# Editing a minibinder against a DUF4268 domain-containing protein

The target is a DUF4268 domain-containing protein from a Dehalococcoidia bacterium.

Target sequence: MIVDQEAQGCASVAAALEVLAEREPELRERFRLDKTARSAQTGGSAQWCIAYQLGVVTNPADTTGTIAPRVAAQLTLQHRNSEALLFAVAERRDQVEATIGHRLSWLPGGESGGKLRSIIRSWRPMEGSPEELGAWMAEEMVRLREALAPALEAAGVDAP

Starting binder sequence: LEEKIRRYLKEKGVLSPEMEKIAREFVRWQKRGGSLEDFVEKALRTYSAKTMEQFYRIVKEVLQ

Structure prediction before any mutation:
Amino acid sequence: MIVDQEAQGCASVAAALEVLAEREPELRERFRLDKTARSAQTGGSAQWCIAYQLGVVTNPADTTGTIAPRVAAQLTLQHRNSEALLFAVAERRDQVEATIGHRLSWLPGGESGGKLRSIIRSWRPMEGSPEELGAWMAEEMVRLREALAPALEAAGVDAP
Amino acid sequence: LEEKIRRYLKEKGVLSPEMEKIAREFVRWQKRGGSLEDFVEKALRTYSAKTMEQFYRIVKEVLQ
């Protein structure tokens, strides 16, 4: 059971990167797989502050591991000022959501692993074929980057 | 907890009917086991980023 979900996650991320390679090859080249291959993100320095990320995500409120897994396209703000950056970007929340055409999750940072981490996320249940999930993640990533770019600029954040 | 949050909001000069409503909503949420971070994520659907940043910063101090 868990093995099947890990394989679905890996295949979905691989499919997402294939779609990005076809649609936006320069963007594809900026993504790197993590060691589990169930997630990929832009950026590659040891000083990650801001990255676009796609892949399998867990619900932080799920302390028992009983909530079904999700896939997401998201911006991760991993910086000691990540909460202030999240709220600064959220000042344009209505514009961002109008551009992308649906609501996003705007999660300020919390205590996790000793680093402050805020997230702006689009997600769906991990249901369906790896091809369907991968296409969704890739297309949503493209839409998310387009929608967030003006809000990041307004907040003084260099777009990753 | 609600009265402490209200006191801190008043001391910081941001107490208002809106902030009192947010505080009551948060206390109810927390009694059900919810975190401040998840509350803010939900509340941003209703309240402005500026309002929620003020609330978040003050309540983090209260909960320390």

All structures and changes in binding described here come from computation, not from measurement.

## Helix 3 and the target strand around Trp106

Step 1 makes Q30Y and E41D in the starting binder, and my guess from the modelling is that the pair strengthens binding. Binder position 30 has no steady target contact as either Gln or Tyr. On helix 3, Asp41 rests against the target's Ser105, Trp106 and Leu107 as Glu41 does, but trades a hydrogen bond to Ser105 for one to the Trp106 backbone. Binder Asp38 also gains contact with target Asp62. The shorter acid probably fits the strand better, though it is not tested alone. Both edits enter the parent sequence, the best design so far, on which each new step builds.

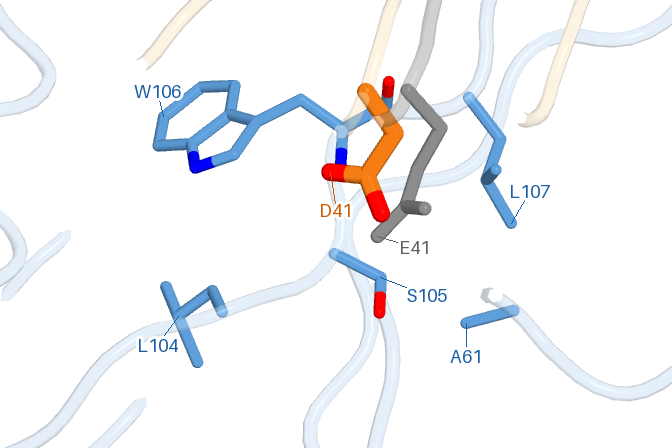
E41D beside target Ser105, Trp106 and Leu107, with the old side chain in gray, the new one in orange and target residues in blue. Throughout, dashed lines are the polar contacts of just the one model drawn; some don't hold up in repeat predictions, and the text doesn't count them.

Step 2 checks D38M and D41L in silico, and they look like a major downgrade. In the parent, Asp38 lies against target Ala61 and Asp62, while Asp41 bonds to the target's Trp106 backbone. The variant cannot be placed reliably on the target. A leucine side chain cannot make that hydrogen bond, which may be part of the trouble. Neither edit is kept.

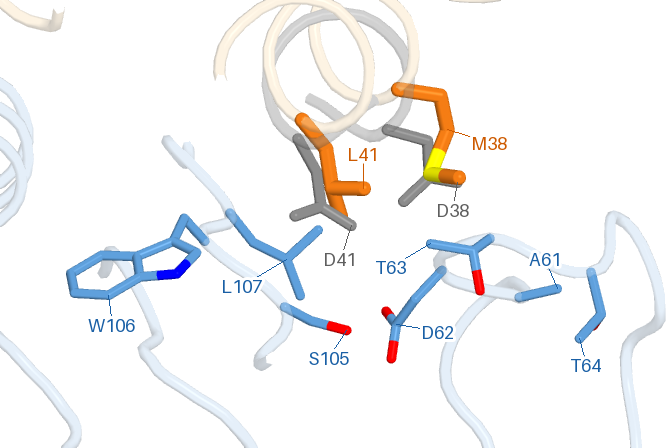
D41L and D38M, with target Ala61 to Thr64 and Ser105 to Leu107.

Step 3 combines the reversal D41E with Y56I, and the predicted effect on binding is strongly unfavorable. Glu41 returns to bonding target Ser105, and binder Asp38 loses target Asp62. On helix 4, Ile56 still touches target Glu83, Phe87 and Pro108, but lacks the tyrosine's hydrogen bonds to Glu83 and the Gly109 backbone. Both edits may contribute, and the parent stands.

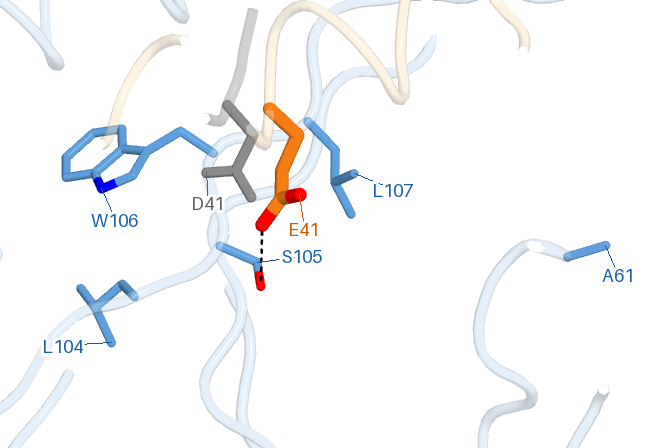
D41E next to target Ser105, Trp106 and Leu107.

## Binder position 44 and its surroundings

Step 4 tries L44D with Y47W, which the calculations indicate heavily disfavors complex formation. The parent's Leu44, on helix 3, leans on target Trp106 and uses its own backbone to hydrogen-bond target Arg93. Tyr47, in the binder loop that follows, only grazes that arginine. The variant has no dependable bound model, so I can only infer that a charge is a poor substitute for leucine beside an aromatic ring.

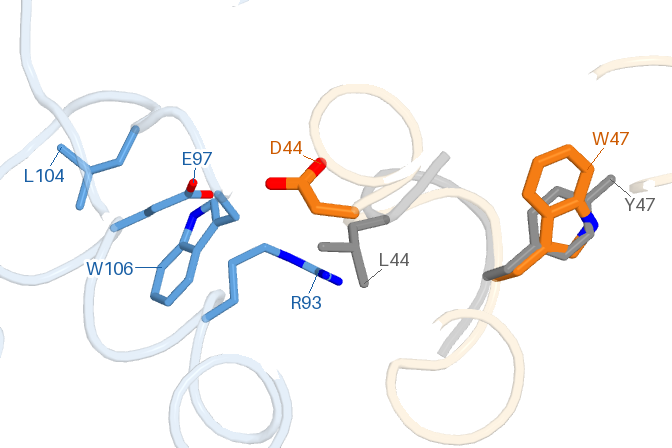
L44D and Y47W overlaid on the parent's pose, near target Arg93 and Trp106.

Step 5 makes L44R and E53T, and relative to the parent sequence the modelled association is much weaker. The edits replace binder Leu44, against target Trp106, and binder Glu53, which reaches from helix 4 to target Phe87. No trustworthy placement emerges, and disturbing either aromatic contact could be responsible.

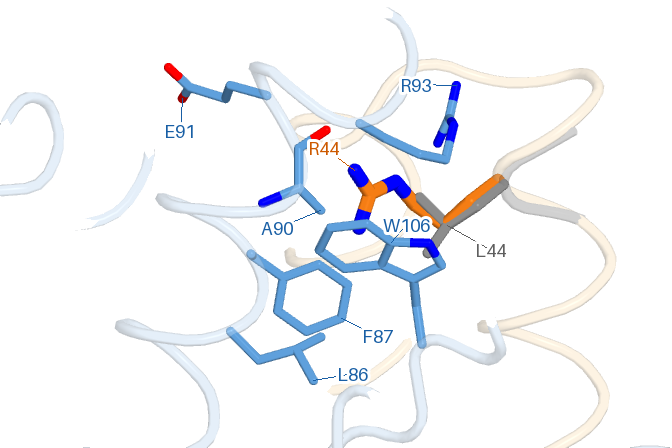
L44R superimposed on the parent's pose, with target Phe87, Arg93 and Trp106.

In step 6, what W29E and L44D do to predicted binding is weaken it sharply. The parent's Trp29, on helix 2, touches target Asp62, so a glutamate there could set one acid against another. The binder's position is again uncertain. Asp44 has now fared badly with different partners, which casts suspicion on it without clearing either partner.

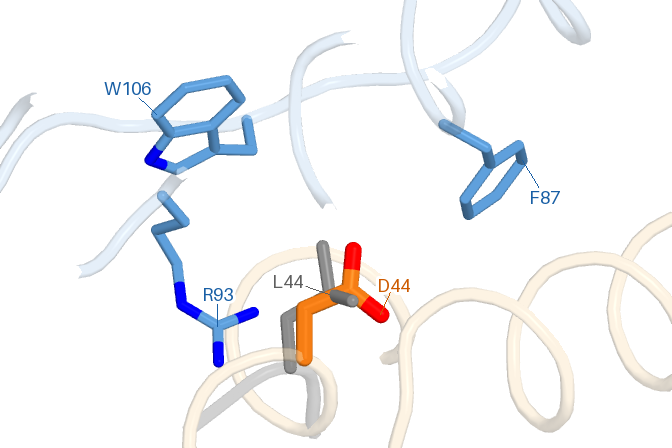
L44D laid onto the parent's pose, among target Phe87, Arg93 and Trp106.

## Helices 3 and 4 around target Phe87

Step 7 pairs V40M with D41N, and my reading of the prediction is that they weaken binding. Met40 keeps the valine's contacts with target Phe87 and Pro108. Asn41 keeps the aspartate's contacts along the target strand, including the bond to the Trp106 backbone. The contacts do not explain the loss, though extra bulk at 40 or the missing charge at 41 might.

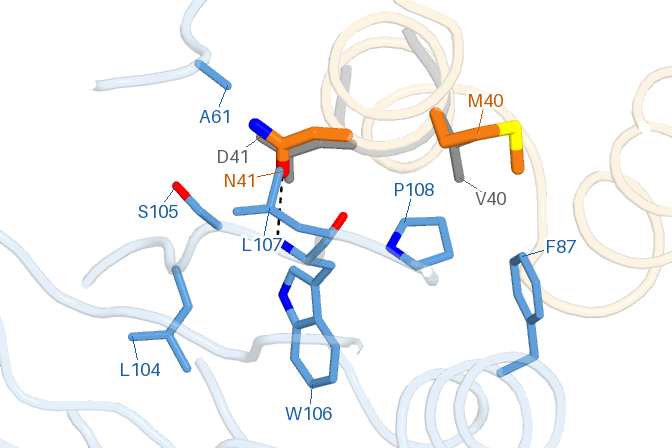
D41N and V40M, with target Phe87 and Ser105 to Pro108.

Step 8 runs A49F and K60Y in silico, and the result looks like a steep downgrade. On the parent's helix 4, Ala49 sits against target Ala90 and Glu91, and Lys60 forms a salt bridge with target Glu83. The variant finds no convincing bound arrangement. Phenylalanine may be too large for the alanine's place, and tyrosine cannot supply the lysine's charge.

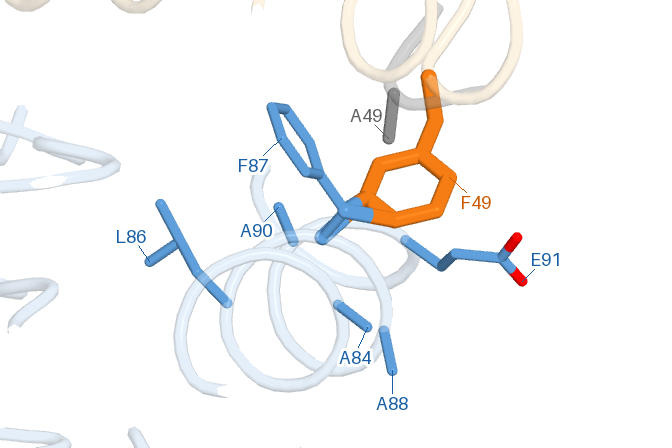
A49F facing target Phe87, Ala90 and Glu91.

Step 9 tries L44R with E53Q, and the computed effect on binding is very unfavorable. The parent's contacts with target Trp106 and Phe87 are at stake, as in step 5, and again no reliable complex results. Glutamine preserves most of glutamate's shape, so Arg44 is the likelier culprit, perhaps because it puts positive charge near target Arg93.

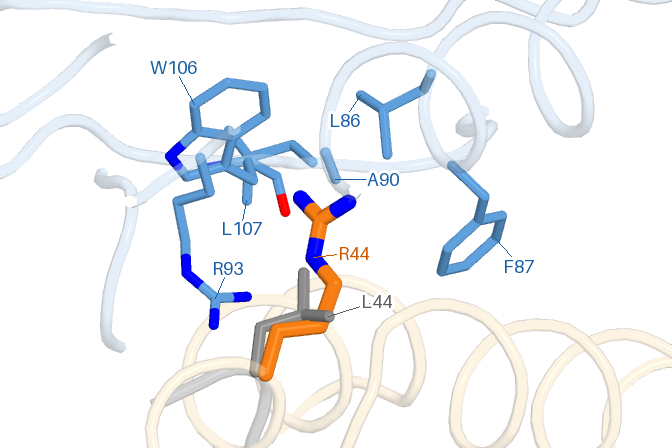
L44R mapped onto the parent's pose, beside target Phe87, Arg93 and Trp106.

Step 10 introduces G33L and Y56W, which by calculation disfavor complex formation. In a binder loop, Gly33 brushes target Thr64, whereas Leu33 has no lasting contact. Trp56 retains a hydrogen bond to target Glu83 and the packing against Glu83, Phe87 and Pro108. It touches target Gly109 but no longer bonds to its backbone, and binder Asp38 loses target Asp62. Tryptophan seems to reproduce only part of the tyrosine's role.

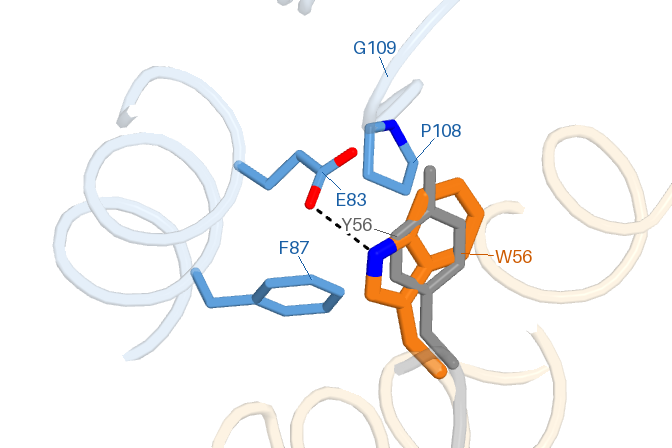
Y56W with target Glu83, Phe87, Pro108 and Gly109.

Step 11 makes L44M and Y56L, and compared with the parent sequence, association is predicted to be far weaker. Met44 keeps the leucine's contacts and adds target Phe87. Leu56 stays against target Glu83, Phe87 and Pro108 but gives up the tyrosine's hydrogen bonds, while binder Asp38 again leaves target Asp62. Together with step 3, this suggests that nonpolar packing alone is not enough at position 56.

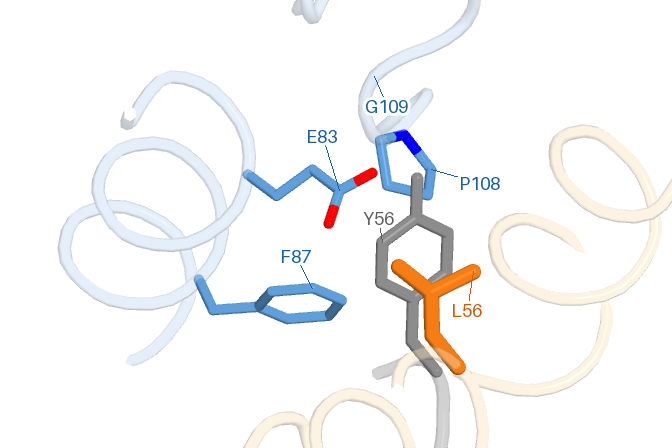
Y56L against target Glu83, Phe87, Pro108 and Gly109.

## Helix 3 and its flanking loops

In step 12, what G34H and L44E are expected to do to binding is weaken it greatly. Binder Gly34 is a loop residue with no consistent target contact, while Leu44 rests on target Trp106. The variant cannot be positioned with confidence. That matches the other charged replacements at 44, although losing a glycine could also strain the loop.

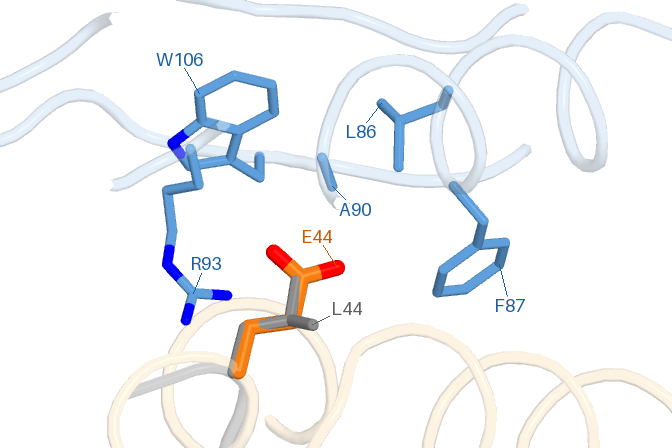
L44E overlaid on the parent's pose, with target Phe87, Arg93 and Trp106.

Step 13 tests Y47L and M52L, and going by the model, I expect weaker binding. Leu47 loses the tyrosine's faint contact with target Arg93, and Leu52 skims target Phe87 much as methionine does. Elsewhere, binder Leu44 gains target Ala90 and binder Asp38 loses target Asp62. These small shifts offer no clear explanation.

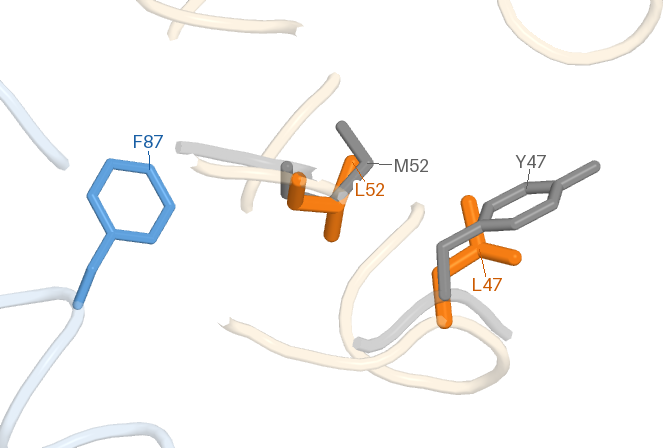
M52L and Y47L, shown with target Phe87.

Step 14 checks D38P and L44V computationally, and they look like a large downgrade. Pro38 keeps target Ala61 but drops Asp62. Val44 retains the backbone hydrogen bond to target Arg93 and now lies against that residue, but no longer reaches target Trp106. Valine may simply be too short, and proline may also disturb helix 3. The parent is still the design from step 1.

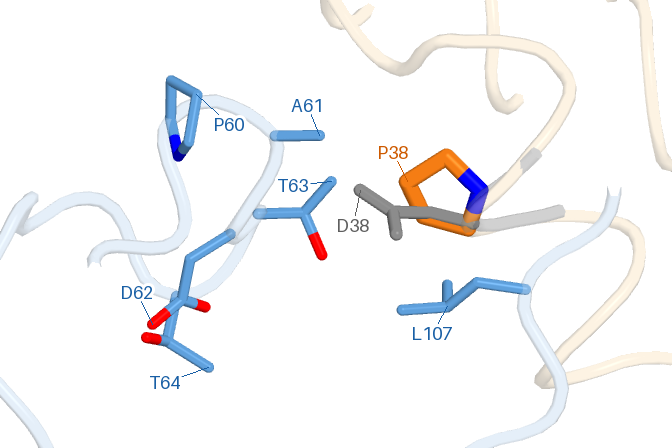
D38P beside the target stretch from Pro60 to Thr64.

Step 15 brings in D38N and A49P, and the predicted effect on binding is favorable. Where Asp38 only rests against target Ala61 and Asp62, Asn38 hydrogen-bonds to the backbone of target Pro60 and Ala61. An amide can donate hydrogen bonds that a carboxylate cannot, and it removes a negative charge near target Asp62. Pro49 keeps target Ala90 and Glu91 and adds Phe87, from the beginning of helix 4, where proline is usually well tolerated. Either edit could supply the gain, and both join the parent sequence.

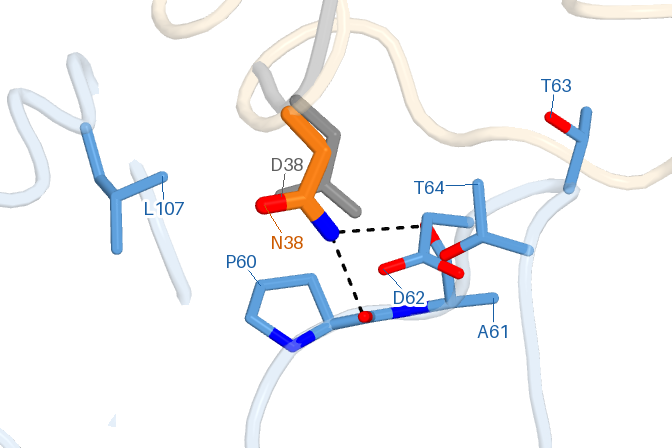
D38N with target Pro60, Ala61 and Asp62.

Step 16 makes E37A and R45D on helix 3, and the calculations indicate that they favor complex formation. The parent's Arg45 has a salt bridge to target Glu97 and a bond to the target's Leu104 backbone, but sits close to the like charges of target Arg93 and Arg103. Asp45 forms salt bridges with both arginines instead. Binder Asp41 gains a salt bridge and a backbone hydrogen bond to Arg103, and binder Leu44 settles against Arg93.

There are losses too. Ala37 only grazes target Leu107, Pro108 and Gly110, where Glu37 makes fuller contact. Binder Ser35 loses its bond to the target's Ala61 backbone, and binder Pro49 leaves target Phe87. Turning repulsion into attraction probably outweighs all this, though R45D is not tested alone. Both edits are carried forward.

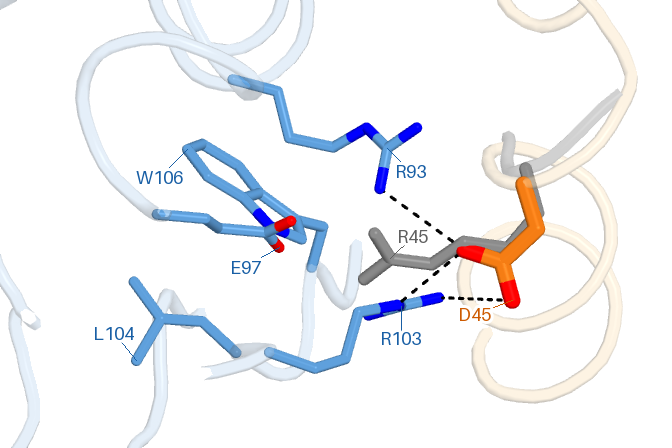
R45D among target Arg93, Glu97 and Arg103.

## The surface around target Phe87 and Pro108

Step 17 tries R32Q and E53I, which relative to the updated parent sequence weaken the modelled association. On helix 2, Arg32 lies against target Thr63, which Gln32 hardly reaches. Ile53 keeps target Phe87 and adds Ala84, and binder Pro49 and Met52 also close in on Phe87. The extra nonpolar contact apparently does not make up for what the arginine or the glutamate provides.

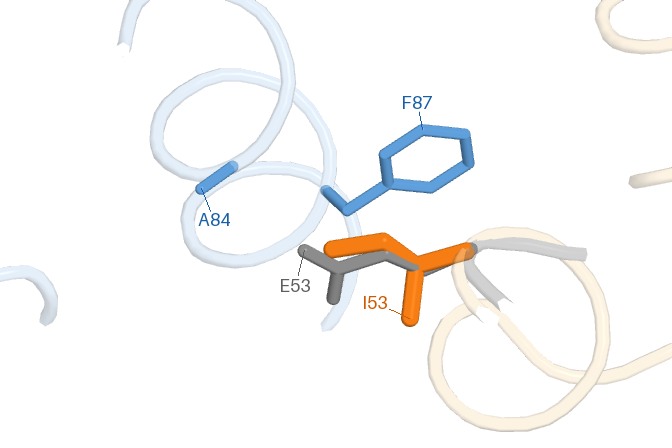
E53I next to target Ala84 and Phe87.

In step 18, what A37Y and D41N do to computed binding is weaken it. Tyr37 rests on target Pro108, in place of the alanine's light contacts. Asn41 preserves the aspartate's hydrogen bonds and packing but loses the salt bridge to target Arg103. Since step 7 also includes D41N and also loses ground, the charge at 41 plausibly matters, although each case involves another edit.

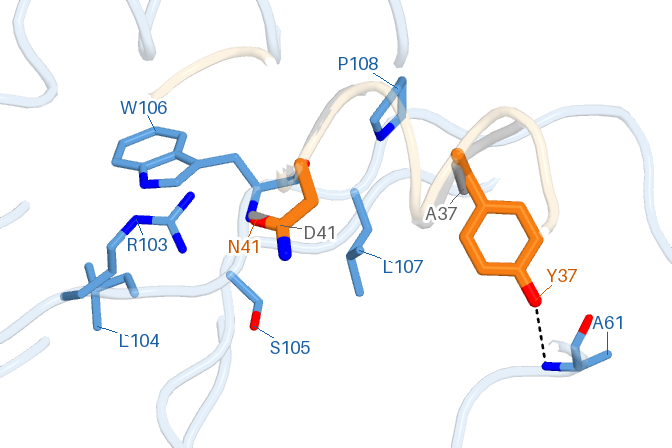
D41N and A37Y, with target Arg103, Trp106 and Pro108.

Step 19 combines M52Y with E53S, and my guess from the prediction is that binding becomes much weaker. In the parent, Met52 just brushes target Phe87 and Glu53 lies against it. The variant gives no credible bound structure to inspect. Tyrosine could crowd this face of helix 4, or serine could be too small to cover the ring. Neither edit is kept.

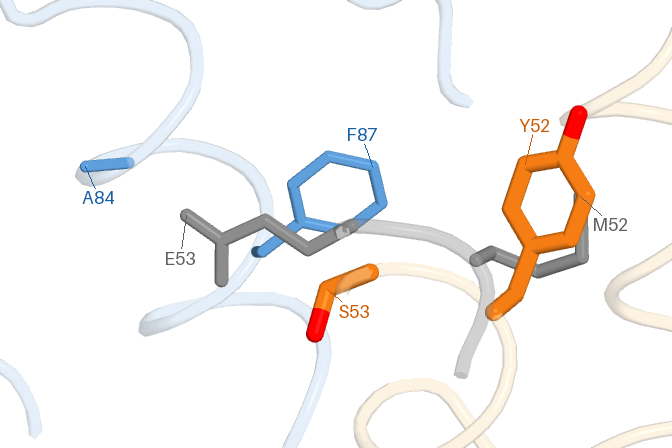
E53S and M52Y near target Ala84 and Phe87.

## The interface as a whole

The best design is the one from step 16, carrying Q30Y, E37A, D38N, E41D, R45D and A49P. It is predicted to bind far better than the starting binder, and its interface is modelled with confidence.

Final binder sequence: LEEKIRRYLKEKGVLSPEMEKIAREFVRWYKRGGSLANFVDKALDTYSPKTMEQFYRIVKEVLQ

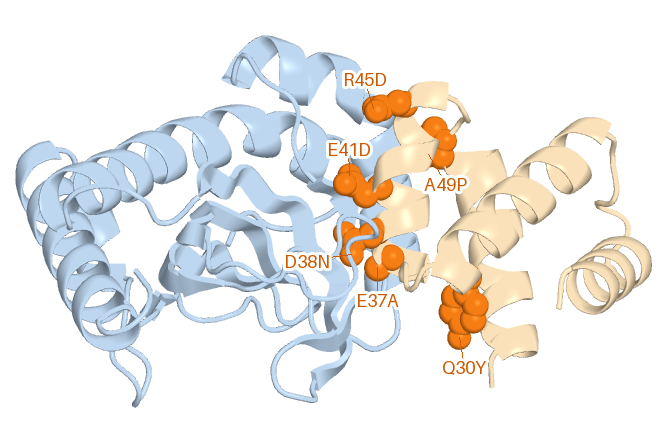
The whole final complex, with the target in pale blue, the binder in pale orange and side chains that differ from the start as orange spheres.

The predictions favor a binder whose helix 3 complements the target's charges and exposed backbone. That means a short acid at 41 for the target's Trp106 backbone and Arg103, an acid at 45 for target Arg93 and Arg103, and a hydrogen-bond donor such as asparagine at 38 for the target's Ala61 backbone. Among these polar groups, they favor a nonpolar leucine at 44, long enough to reach target Trp106, with Val40 against target Phe87 and Pro108.

On helix 4, the favored design has a compact residue such as proline at 49, Glu53 against target Phe87, and Lys60 paired with target Glu83. Position 56 does best as tyrosine, which offers both a ring for target Phe87 and Pro108 and a hydroxyl for Glu83. From helix 2, Trp29 and Arg32 add contact with target Thr63.

The predictions argue against charged or shorter side chains at binder position 44, purely aliphatic ones at 56, loss of the charge at 41, a positive charge at 45, and bulky aromatics at 49 or 52. Because every edit is tested with a partner, these preferences are inferences, firmest at 41, 44 and 56, where different pairings point the same way.